The target was a MoaD/ThiS family protein from Rhodospirillales.

Target sequence: MPATSRIRWYPPLDSVKGRETELVLEAPILMGELLKRFCREDAALQRFIPAGMENGDVAGFMVLQGETLLRPTDTVEPGANLDILSAIDGG

Starting minibinder: SEEVIVRVLKPEFLEELKEFIRGQYRSKIRRIARELGISEKEVERLLDKEIERFLRLVLNSKPPSSSIAEIFEAVRNKYKEKYGQ

All structures and outcomes described here are computed predictions, untested by experiment.

The first candidate changed the starting binder, the initial reference, from Q to N at position 24, Y to W at 25 and P to L at 63. In helix 1, Q24 had rested on target A59 and Y25 had hydrogen-bonded to the target's A87 backbone; loop residue P63 had no steady contact. Predicted affinity decreased sharply. No reliable pose emerged, possibly because the helix 1 contacts were disturbed.

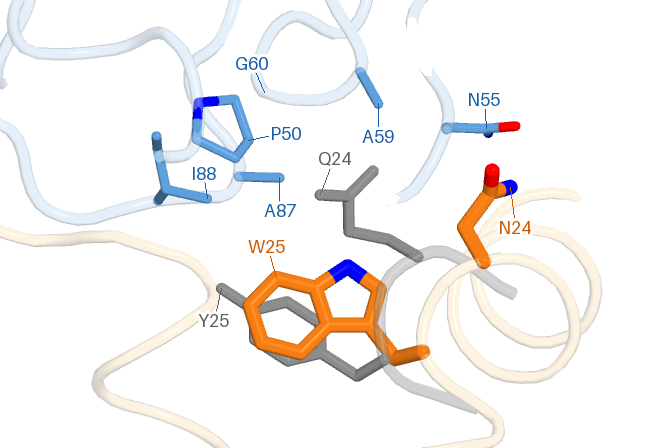
Q to N at 24 and Y to W at 25 on the reference pose, with old side chains gray, new ones orange and target residues, including A59 and A87, blue. Each close-up shows one of several predicted models, with close polar atoms joined by dashes; the text follows the consensus of the predictions, so the two can differ.

Next came R to L at position 7, S to G at 27 and L to M at 55. Loop residue R7 had formed a salt bridge with target D83, S27 had no lasting partner, and L55 grazed target M62. The candidate scored far below the reference and could not be placed confidently. Losing the bridge or putting flexible glycine into helix 1 may have contributed.

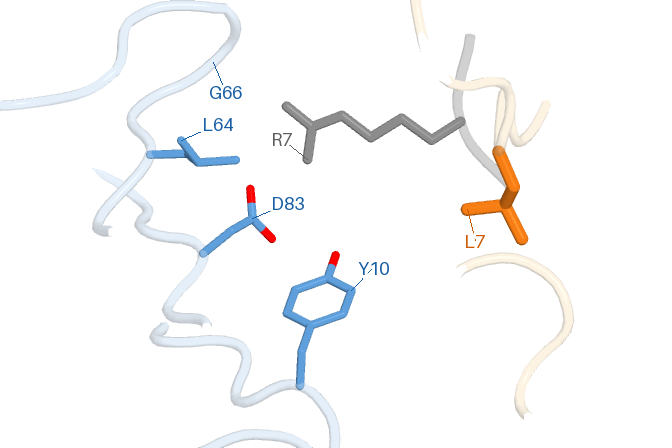
R to L at 7, near target D83.

Another candidate combined K to D at position 10, K to E at 41 and L to I at 59. Loop residue K10 had paired with target E67; in helix 2, K41 made no steady contact and L59 lay against target L85. It underperformed badly in silico. Its pose was uncertain, but aspartate would plausibly repel E67.

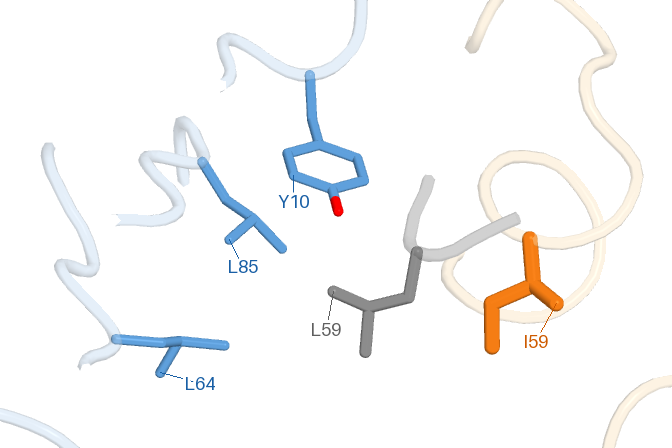
L to I at 59, near target L85.

S to H at position 61 replaced a loop serine that only brushed target Y10. Predicted affinity increased greatly, making this the reference. H61 packed against target R8, suggesting that the larger ring spanned a gap serine could not. Elsewhere, binder K28 gained a salt bridge to target D89, while binder R7 lost its bridge to D83.

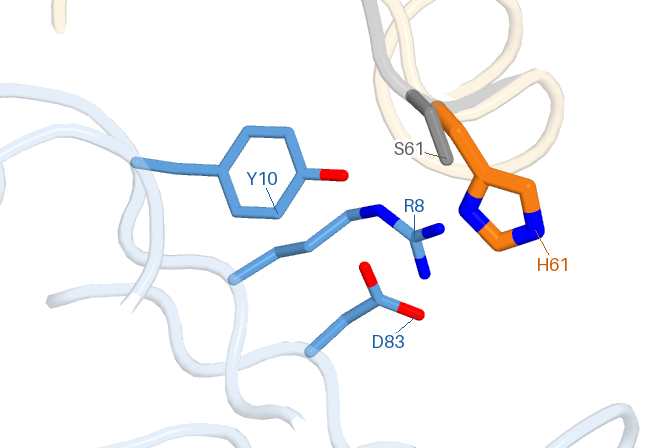
S to H at 61, with target R8, Y10 and D83.

V to F at position 58 came with H to K at 61 and S to F at 66. In helix 2, V58 had packed against target Y10 and L85, its backbone hydrogen-bonding to Y10; H61 met target R8, and loop residue S66 skimmed target P11. The result fell far below the reference, with no dependable pose. Crowding at 58 or loss of the histidine ring could be responsible.

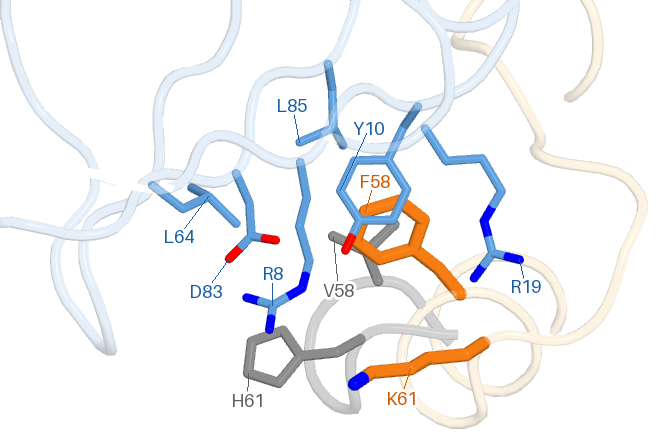
V to F at 58 and H to K at 61, near target R8, Y10 and L85.

The next changes were L to V at position 9, I to L at 68 and A to D at 69. Only I68, in helix 3, had reached the target, lightly, at S86. This candidate outperformed the reference in silico and replaced it, retaining H61. L68 settled against target A87, and D69 hydrogen-bonded to the target's G90 backbone despite the nearby negative charge of D89. Binder Q24 gained a hydrogen bond to the A87 backbone. These contacts probably helped, though no change was isolated.

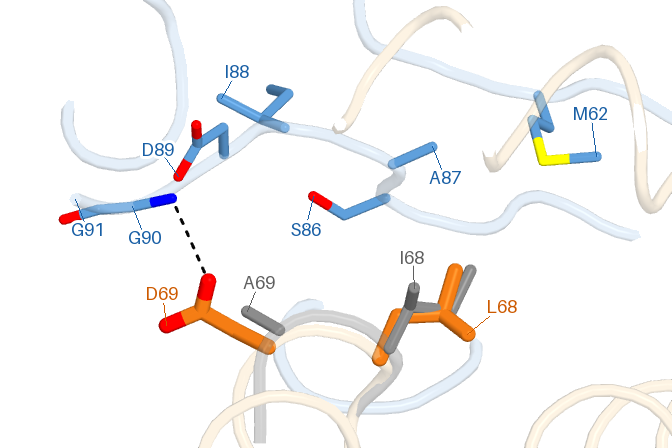
I to L at 68 and A to D at 69, beside target A87, D89 and G90.

L to I at position 17 was combined with K to M at 28 and S to K at 66. From helix 1, L17 had covered target M62, L64 and L69, and K28 had leaned on D89; binder S66 grazed target P11. Predicted affinity decreased steeply. I17 missed L69, M28 made a backbone hydrogen bond to D89, and K66 stayed peripheral. Binder D69 also lost its bond to G90. Poorer hydrophobic coverage was one possible cause.

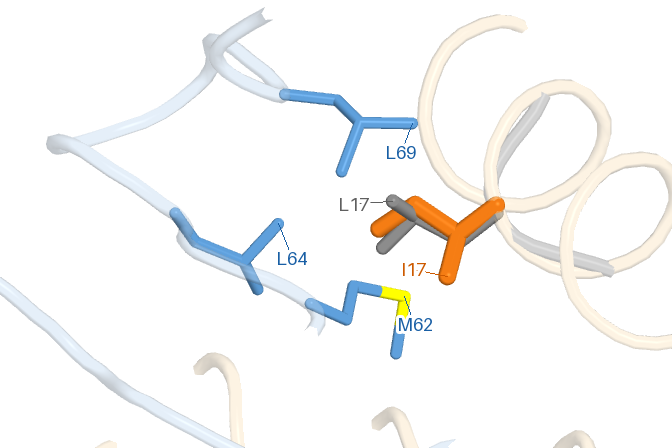
L to I at 17, with target M62, L64 and L69.

P to D at position 63 altered a loop residue that now rested on target R19. The candidate scored about level with the reference and was not kept. D63 preserved the contact and added a salt bridge, whose benefit may have been offset by desolvation or a looser loop.

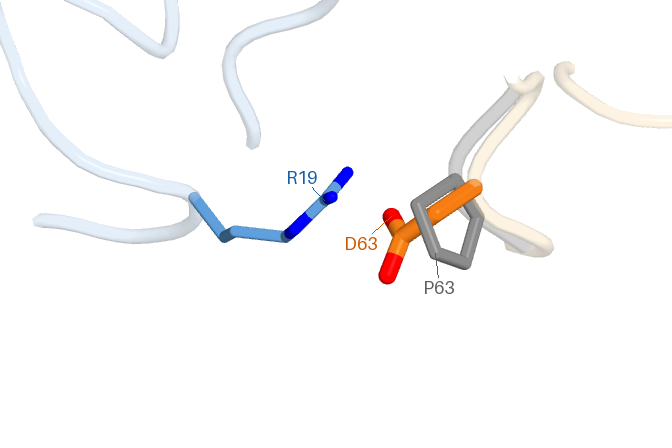
P to D at 63, beside target R19.

A further candidate carried L to V at position 17, F to H at 20 and L to N at 55. L17 and F20 had shared target M62 and L69, with L17 also reaching L64; binder L55 brushed target L85. It scored far below the reference and lacked a credible pose. Smaller or more polar side chains probably suited this hydrophobic surface poorly.

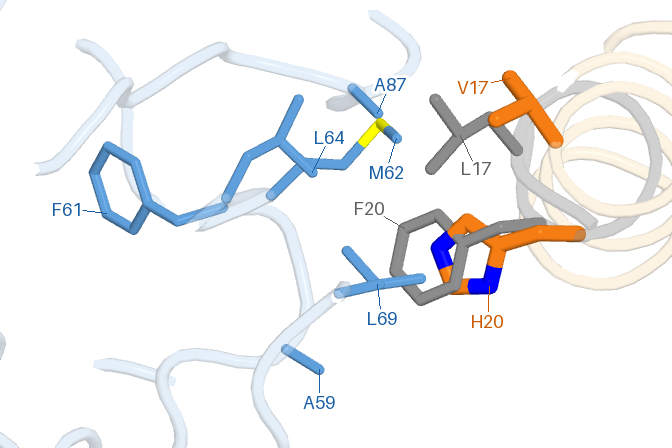
L to V at 17 and F to H at 20, near target M62, L64 and L69.

F to L at position 13 replaced a helix 1 ring lying across target E67 and T68. A large decrease in predicted affinity followed. L13 held only E67, and binder Q24 lost its hydrogen bond to A87. Although neighbouring residues gained packing, the ring's reach apparently mattered more.

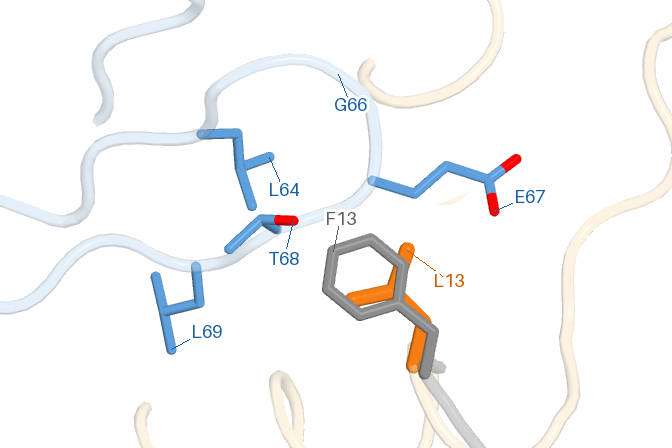
F to L at 13, with target E67 and T68.

F to K at position 54 accompanied V to M at 58 and S to Y at 66. F54 and V58 had both met target L85, V58 also engaged Y10, and S66 skimmed target P11. The candidate underperformed in silico. In a shifted pose, K54 formed a salt bridge with target D89, M58 kept only L85, and Y66 found no steady partner. The bridge seemingly could not replace the lost packing.

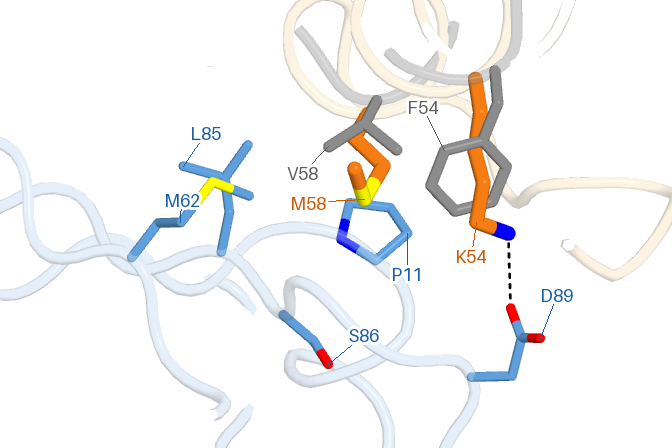
F to K at 54 and V to M at 58, with target L85 and D89.

Helix 1 then received F to S at position 13, Q to F at 24 and Y to F at 25. F13 had touched target E67 and T68, while Q24 and Y25 hydrogen-bonded to the target backbone at A87 and I88, respectively. Predicted affinity decreased heavily, and no trustworthy pose remained. Removing a packing ring and both polar groups together was a plausible cause.

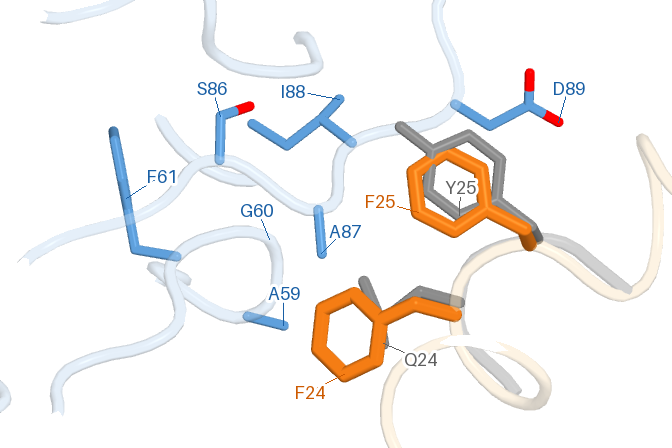
Q to F at 24 and Y to F at 25, near target A87, I88 and D89.

E to Y at position 16 changed a helix 1 residue in only glancing contact with target L69. The candidate scored far below the reference, with its placement unresolved. That faint contact did not explain the loss.

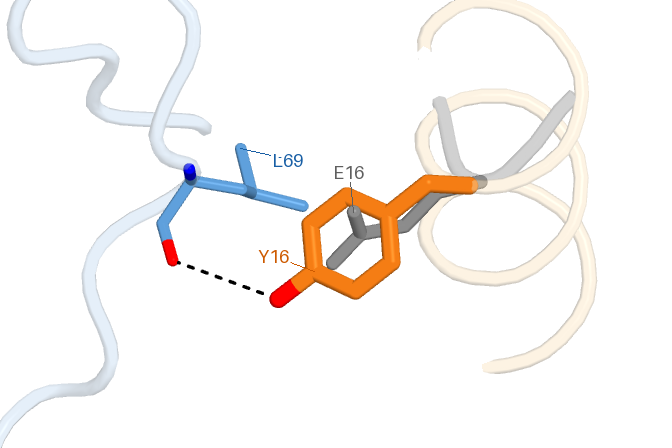
E to Y at 16, near target L69.

E to V at position 16 put a small, branched side chain at the same site beside target L69. In silico it also underperformed severely, without a reliable pose. Both replacements removed a charge, so glutamate may have mattered electrostatically or through helix stability.

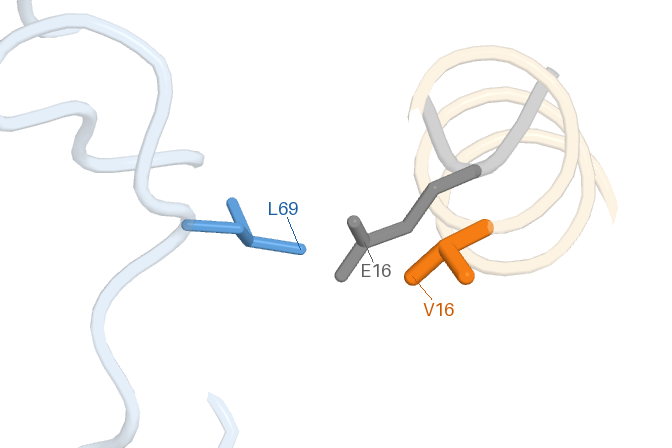
E to V at 16, near target L69.

F to W at position 20 enlarged the ring resting on target M62 and L69. Predicted affinity decreased. W20 kept both partners and added target F61 and A87, but binder K10 lost its packing on E67 and binder Q24 its hydrogen bond. The extra bulk may have unsettled contacts elsewhere.

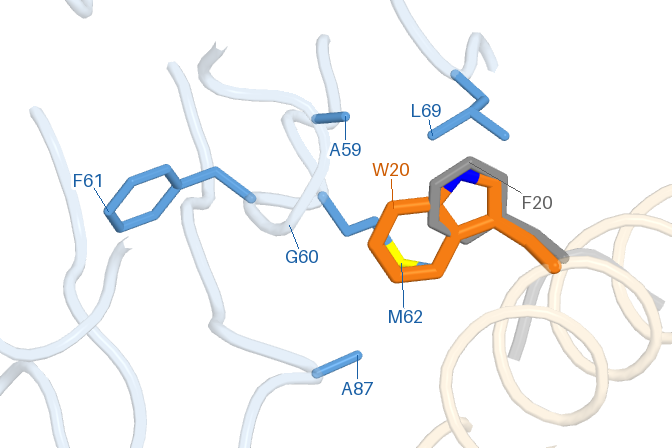
F to W at 20, with target F61, M62, L69 and A87.

R to K at position 31 shortened a helix 1 side chain salt-bridged to target D89. Predicted affinity was essentially unchanged, and the reference stayed. K31 had no stable contact, while binder K28 gained a hydrogen bond to the target's G91 backbone. The bridge was perhaps dispensable, or compensated for.

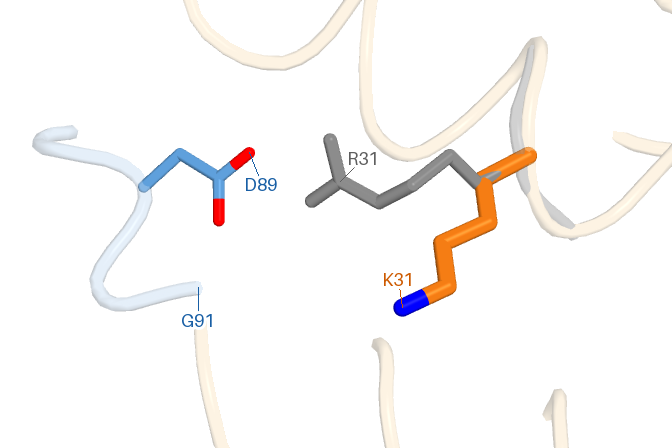
R to K at 31, with target D89 and G91.

L to N at position 68 introduced an amide where leucine had packed against target A87. This candidate scored far below the reference. The pose moved, N68 lay against target D89, and the binder lost the K10 salt bridge and the Q24 hydrogen bond. A hydrophobic side chain here probably helped hold the binder in register.

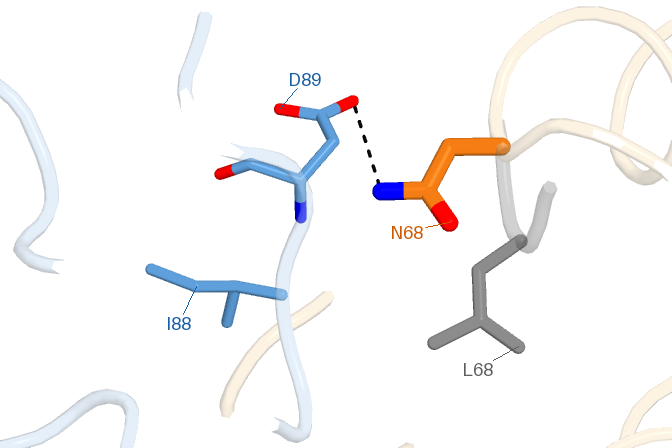
L to N at 68, with target I88 and D89.

The best design overall carried L to V at position 9, S to H at 61, I to L at 68 and A to D at 69. It scored far above the start, with a confidently predicted interface.

Its sequence: SEEVIVRVVKPEFLEELKEFIRGQYRSKIRRIARELGISEKEVERLLDKEIERFLRLVLNHKPPSSSLDEIFEAVRNKYKEKYGQ

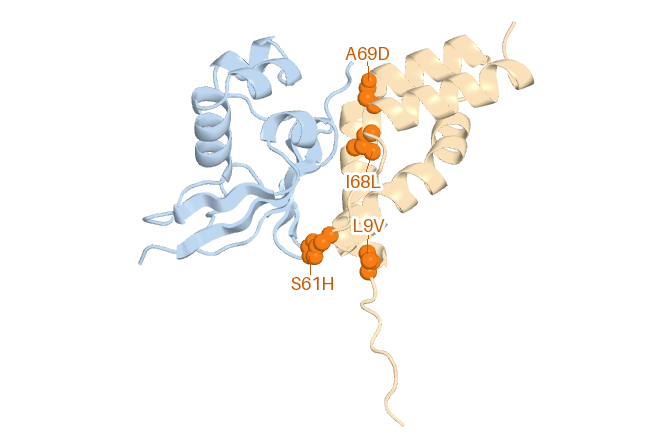
The final complex, with the target pale blue, the binder pale orange and side chains differing from the start as orange spheres.

The predictions favored a binder that covered target M62, L64 and L69 with hydrophobic helix 1 residues: L17, F20 and I21. Single changes supported phenylalanine over leucine at binder position 13 and over tryptophan at 20, histidine at 61 against target R8, leucine at 68 against target A87, and, for unclear reasons, glutamate at 16.

Evidence was less direct for a positive charge at binder position 10 facing target E67, hydrophobic F54 and compact V58 on target L85, and hydrogen bonds from Q24, Y25 and D69 to the backbone of the target's C-terminal tail. Salt bridges from binder positions 31 and 63 made little apparent difference. The predictions argued against shrinking the main hydrophobic side chains, making them polar, or adding bulk at the expense of existing hydrogen bonds.